Mutations in a minibinder designed against FAM72

The binder covered a surface of Protein FAM72 from Tubulinosematidae that was made largely of loops, with short stretches of strand and a little helix. Small and nonpolar residues lay there alongside polar and charged side chains. All structures and changes in binding described here were computational predictions, and none was checked by experiment.

Target sequence: MPPKKDLIDNNLEERIYCLICKECKKNIVKFALKSCLLTNQSINFYSTNIISEEISTVNGYYKAHTCKCKVTDVGCINCGSIVGYHIIQPCTRCLNSKNNGHLWMFYESRVISSDSTNEYLLLDTKKKPIVQDIDVDR

The starting minibinder had 86 residues: MLEGMTKDQLRGLFFGMLKYLSPQRDELTEAEMELMENPEVKEIYNRAFKKLKLGPEVYSKTEEEKEEIADEFAEVVREVIKELSQ

Predicted starting complex, target first:
Amino acid sequence: MPPKKDLIDNNLEERIYCLICKECKKNIVKFALKSCLLTNQSINFYSTNIISEEISTVNGYYKAHTCKCKVTDVGCINCGSIVGYHIIQPCTRCLNSKNNGHLWMFYESRVISSDSTNEYLLLDTKKKPIVQDIDVDR
Amino acid sequence: MLEGMTKDQLRGLFFGMLKYLSPQRDELTEAEMELMENPEVKEIYNRAFKKLKLGPEVYSKTEEEKEEIADEFAEVVREVIKELSQ
Repeated sequence: MPPKKDLIDNNLEERIYCLICKECKKNIVKFALKSCLLTNQSINFYSTNIISEEISTVNGYYKAHTCKCKVTDVGCINCGSIVGYHIIQPCTRCLNSKNNGHLWMFYESRVISSDSTNEYLLLDTKKKPIVQDIDVDR
Repeated sequence: MLEGMTKDQLRGLFFGMLKYLSPQRDELTEAEMELMENPEVKEIYNRAFKKLKLGPEVYSKTEEEKEEIADEFAEVVREVIKELSQ
């Protein structure tokens, strides 16, 4: 089993967040990173590739207004609130950029976050490294 | 208060609620926003939303389907108000 030190060294400054829906307070995301838009770093959001049954995509898609990515809205199943978006097909610019590879985005204004890094590190001492679990669907 | 609203006004509340719950929240007027932020209004529309078994899929429905749901919503809101006043 790899020691905690190696995992911590890889992601020491990166915090892991649990997200709840701001409208209904349902837990909707267990493992998210805080990020900013590549095109406007003053806009913050949370991103992940690990989703739960508490959210669902909306049928259909649209082109993002800042790039040519194909996206769809993501809503809380419990209350219907639109909490973020899913990148179905990244555009060429986004594919070629250096990023964390996350395709599920959550608006900072629509969720309440709590830092769950310590809980995540505790679970890691009993299982495979968290980095592997986060990037499971490439 | 929602008790005094006409059926057409309650249908309008449905469309206001959809904007409030979506990125189009900023399209609401100050008066509409004040209404949607009211905790009593939130409780009423959340209960109505659940009685109708609605979810995020409502956003992908056609305008005709949304109008039909708005009619049902108006009736369900009156039921919810009655239940909460007991």

Each design was made from, and compared with, the best one so far, called the parent.

1. The binder was altered by mutating Ser22 to Gln in a loop and Pro56 to Tyr in helix 4. Its predicted grip was thereby greatly loosened. Ser22 had touched target Ile82 and made a backbone hydrogen bond with Arg110, while Pro56 had rested against target Gly75, Cys76, Ile77 and Gly80. The variant could not be placed reliably. Either larger side chain may have crowded the interface.

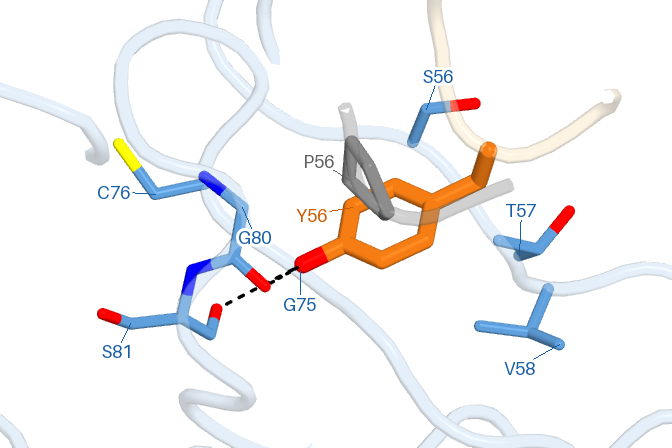
Binder Pro56 to Tyr near target Gly75, Cys76 and Gly80, with the old side chain gray, the new one orange and target residues blue. The close-ups each come from a single predicted structure, whose polar contacts are dashed; the discussion ignores those that don't recur across predictions.

2. The Phe49 to Met variant, mutated in helix 3, showed improved predicted binding and became the parent. Phe49 had leaned against target Cys79 and Gly80, whereas Met49 made no lasting contact. However, binder Lys50 gained hydrogen bonds to target Asn78, including its backbone. Removing the rigid ring may have let the helix settle into a better position for this polar pairing.

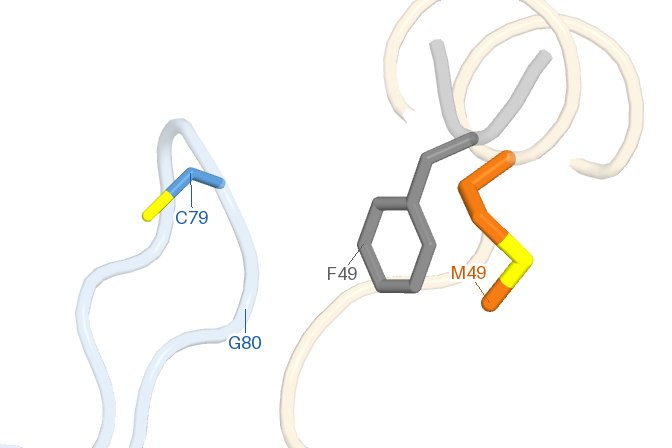
Binder Phe49 to Met, with target Cys79 and Gly80.

3. Lys42 to Arg, in helix 3, amounted to a large downgrade in predicted binding. Both residues formed a salt bridge with target Glu23, but binder Tyr20 lost its contact with that glutamate in the variant. The broader guanidinium group may have disturbed the arrangement around Glu23 despite preserving the charge.

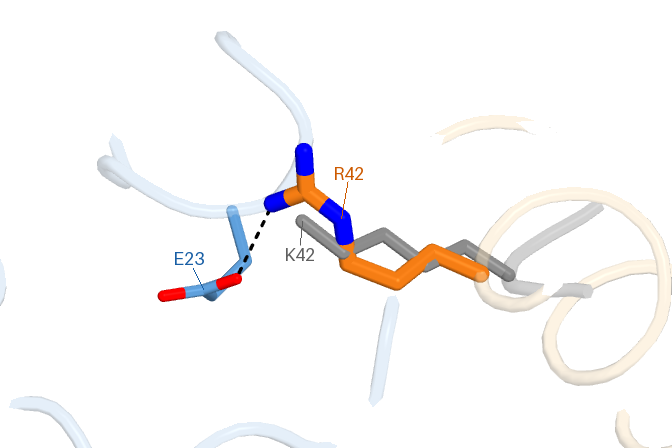
Binder Lys42 to Arg, with target Glu23.

4. With Arg25 mutated to Lys in the loop and Tyr45 to Asn in helix 3, binding was expected to decrease relative to the parent. Like the arginine, Lys25 paired with target Glu23 while lying near the similarly charged Arg110. Tyr45 had only grazed target Cys79, and Asn45 made no consistent contact. These small differences explained little, and neither mutation could be singled out.

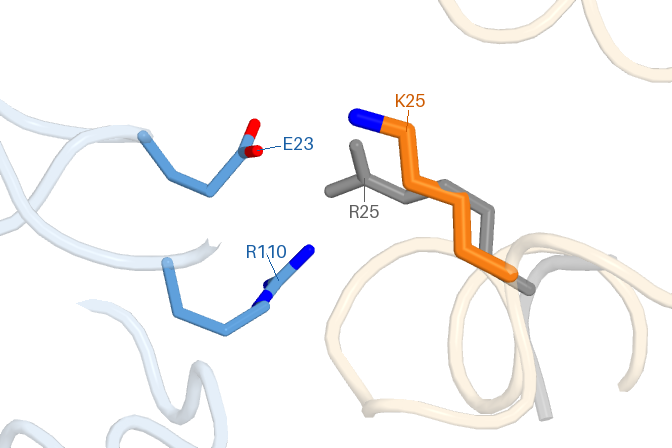
Binder Arg25 to Lys, with target Glu23 and Arg110.

5. Mutating Leu21 to Phe in helix 1 sharply loosened the binder's modelled grip. Leu21 had nestled against target Glu23 and Ser81, with backbone hydrogen bonds to Ile82 and Arg110. No dependable binding position was found for the variant. Because backbone bonds require close approach, the larger, flatter ring probably did not fit the space that leucine filled.

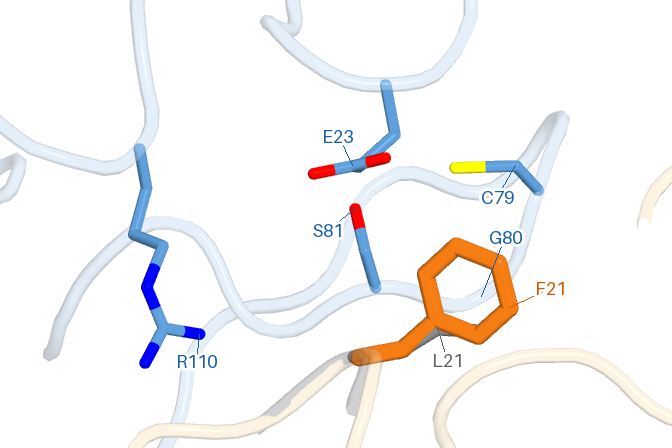
Binder Leu21 to Phe, with target Glu23, Ser81 and Arg110.

6. The variant combining Arg25 to Lys with Asn46 to Gly, in helix 3, showed reduced predicted binding. Position 25 kept the same charged neighbours, but Gly46 gave up the asparagine's light contact with target Asn78 and Cys79. Hydrogen bonds from binder Ser22 to target Arg110 and from binder Lys50 to target Asn78 were also lost. Glycine may have made the helix less stable, although its effect was not isolated.

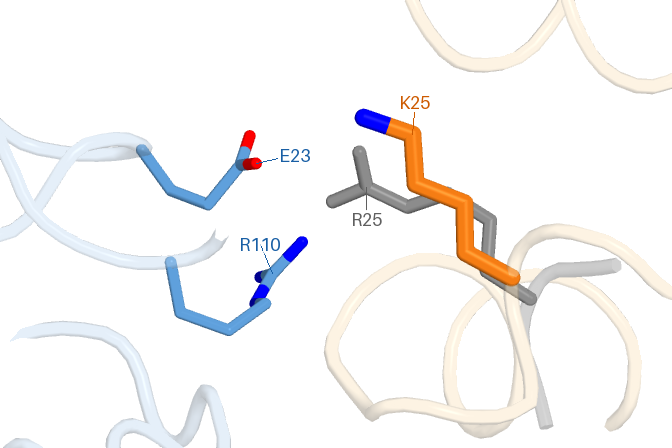
Binder Arg25 to Lys, shown with target Glu23 and Arg110.

7. Tyr59 to Arg, in helix 4, was a severe downgrade in computed binding. The tyrosine had lain against target Val58 and Ile82, and the arginine variant had no reliable placement. A flexible, charged side chain was probably a poor substitute for a ring on this nonpolar patch.

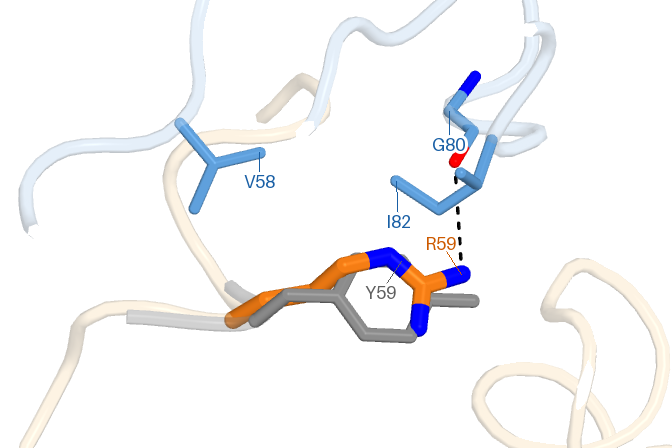
Binder Tyr59 to Arg, with target Val58, Gly80 and Ile82.

8. Once Ser22 was mutated to Trp, binding was expected to fall far below that of the parent. This loop residue had made a backbone hydrogen bond with target Arg110, and the variant's position on the target was uncertain. As with glutamine in design 1, the result suggested little room for a larger side chain.

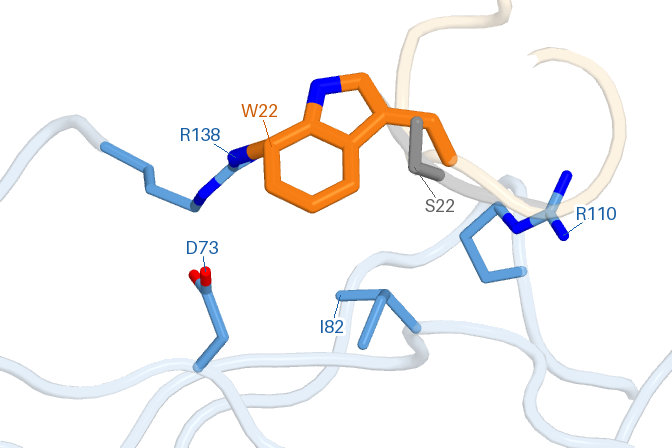
Binder Ser22 to Trp, with target Asp73, Ile82, Arg110 and Arg138.

9. The binder was altered by Tyr20 to Asn in helix 1, which greatly weakened its predicted hold. Tyr20 had pressed against target Glu23, whereas the shorter asparagine only brushed Glu23 and Arg110. Binder Leu21 and Ser22 lost their backbone bonds with Arg110, binder Arg25 lost its salt bridge, and binder Glu37 came near the like charge of Glu23. The ring therefore seemed to position this whole region.

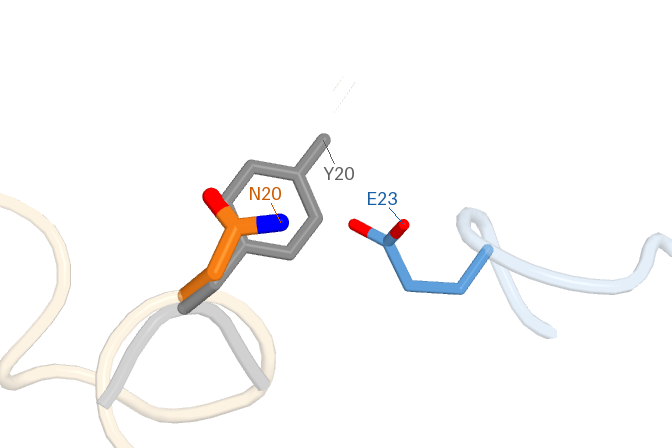
Binder Tyr20 to Asn, with target Glu23.

10. The variant carrying Leu21 to Phe and Ser22 to Asn showed greatly reduced predicted binding. In the parent, this junction of helix 1 and the loop had made backbone bonds with target Ile82 and Arg110, but the variant could not be positioned with confidence. Phe21 alone had done comparable harm in design 5, so little could be concluded about Asn22.

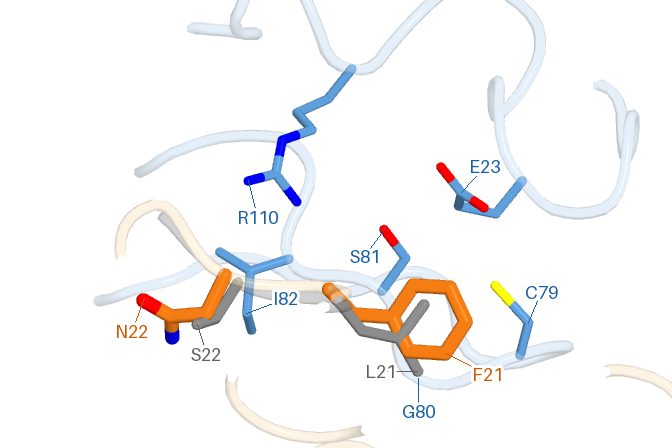
Binder Leu21 to Phe and Ser22 to Asn, laid onto the parent's pose, with target Glu23, Ser81, Ile82 and Arg110.

11. Asn46 to Thr, in helix 3, was an upgrade in predicted binding and was carried forward with Met49. Both residues made only glancing contact with target Asn78 and Cys79, and binder Lys50 actually lost its bond to the Asn78 backbone. The contacts did not account for the gain.

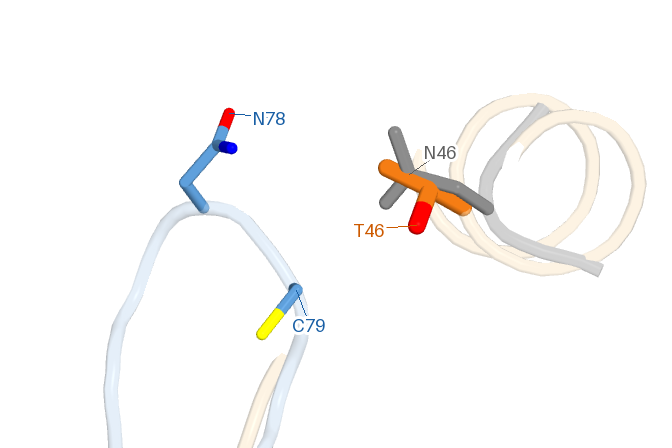
Binder Asn46 to Thr, with target Asn78 and Cys79.

12. With Arg25 mutated to Asp, binding was expected to stay about level, and the parent was retained. The loop arginine had attracted target Glu23 but lain near the positive Arg110. Asp25 engaged neither, while binder Ser22 gained contact with target Ile82. Attraction and repulsion may have roughly cancelled in the parent. This tolerance hinted that the losses in designs 4 and 6 came from positions 45 and 46.

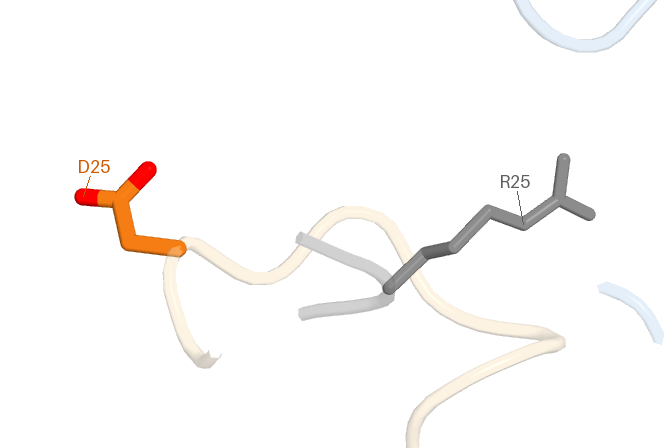
Binder Arg25 to Asp, with the parent laid onto the new pose and no target residue close enough to be drawn.

13. The binder was altered by Pro23 to Met in the loop and Glu57 to Asn in helix 4. Its predicted grip was thereby tightened, and this design became the parent. Pro23 had touched target Ile82 and Arg138, whereas the longer methionine lay across Ile82, Tyr107 and Arg110. Glu57 had made no stable contact, but Asn57 met target Asn59 and hydrogen-bonded to its backbone. Binder Leu21 and Tyr59 also reached target Gly80, the tyrosine bonding to its backbone, while binder Pro56 lost touch with Cys76 and Gly80. Either mutation, or both, could have supplied the gain.

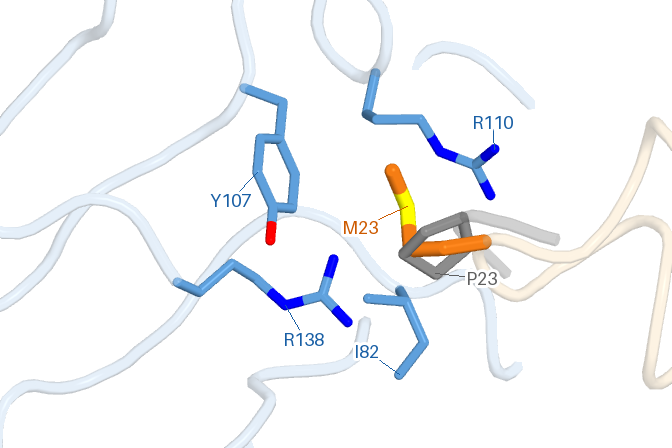
Binder Pro23 to Met, with target Ile82, Tyr107, Arg110 and Arg138.

14. The Lys50 to Phe variant, mutated in helix 3, showed much weaker predicted binding. Lysine had lain along target Asn78 and hydrogen-bonded to it, whereas phenylalanine, which has no side-chain donor, scarcely reached it. The binder shifted, separating its Leu21 from target Gly80 and its Ser60 from target Asn59. The polar contact had probably helped to fix the binder's orientation.

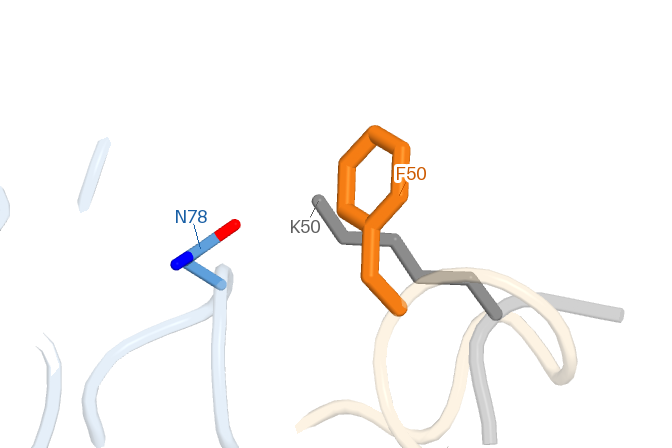
Binder Lys50 to Phe, with target Asn78.

15. Tyr59 to His, in helix 4, was roughly neutral for predicted binding and was not carried forward. Histidine kept the hydrogen bond to the target Gly80 backbone and the contact with Ile82, but no longer covered Val58. Binder Pro56 regained target Cys76 and Gly80, while binder Leu21 and Lys50 lost packing against target Glu23 and Asn78, respectively. Unlike arginine, this smaller polar ring apparently preserved enough of tyrosine's role.

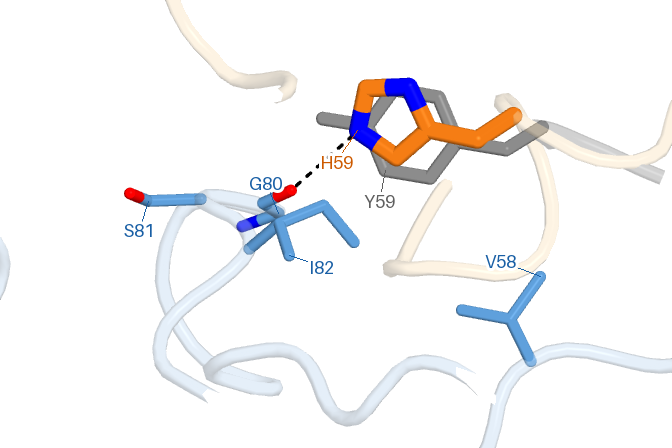
Binder Tyr59 to His, with target Val58, Gly80, Ser81 and Ile82.

16. When Lys42 to Arg was made in the current parent, binding was expected to decrease. Both helix 3 residues formed a salt bridge with target Glu23 and a hydrogen bond to its backbone, so the contacts left the loss unexplained. It was smaller than in design 3, but lysine was preferred in both backgrounds.

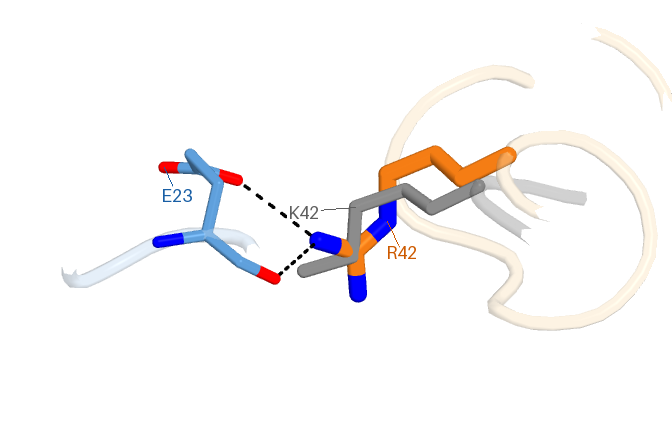
Binder Lys42 to Arg, shown with target Glu23.

Design 13 was the best overall and was predicted to bind far better than the starting binder, with a confidently modelled interface. It carried Pro23 to Met, Asn46 to Thr, Phe49 to Met and Glu57 to Asn.

Final sequence: MLEGMTKDQLRGLFFGMLKYLSMQRDELTEAEMELMENPEVKEIYTRAMKKLKLGPNVYSKTEEEKEEIADEFAEVVREVIKELSQ

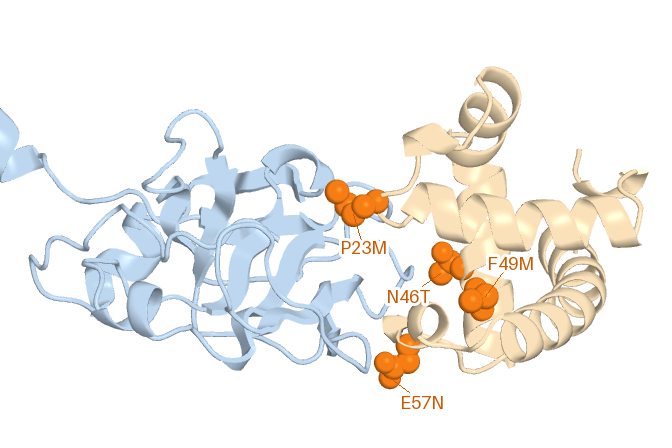
The whole final complex, with the target pale blue, the binder pale orange and side chains that differ from the start as orange spheres.

The predictions favored a close fit by binder positions 20 to 22 against target Glu23, Ile82 and Arg110: a tyrosine ring at 20, leucine at 21 and a small serine at 22, the latter two making backbone hydrogen bonds. Around this core, they favored lysine at 42 for target Glu23, a hydrogen-bonding lysine at 50 for target Asn78, and a ring able to donate a hydrogen bond at 59, over target Gly80 and Ile82. Binder Pro56 rested against target Gly75 and Ile77. Methionine at 23 and asparagine at 57 were favored as a pair, while threonine at 46 and methionine at 49 helped with little direct contact. Position 25 tolerated charge reversal.

The mutations to avoid, by these predictions, were added bulk at 21 or 22, loss of the ring at 20, arginine at 42 or 59, and phenylalanine at 50. Tyr56, Asn45 and Gly46 were also suspect, although each was tried only alongside another mutation.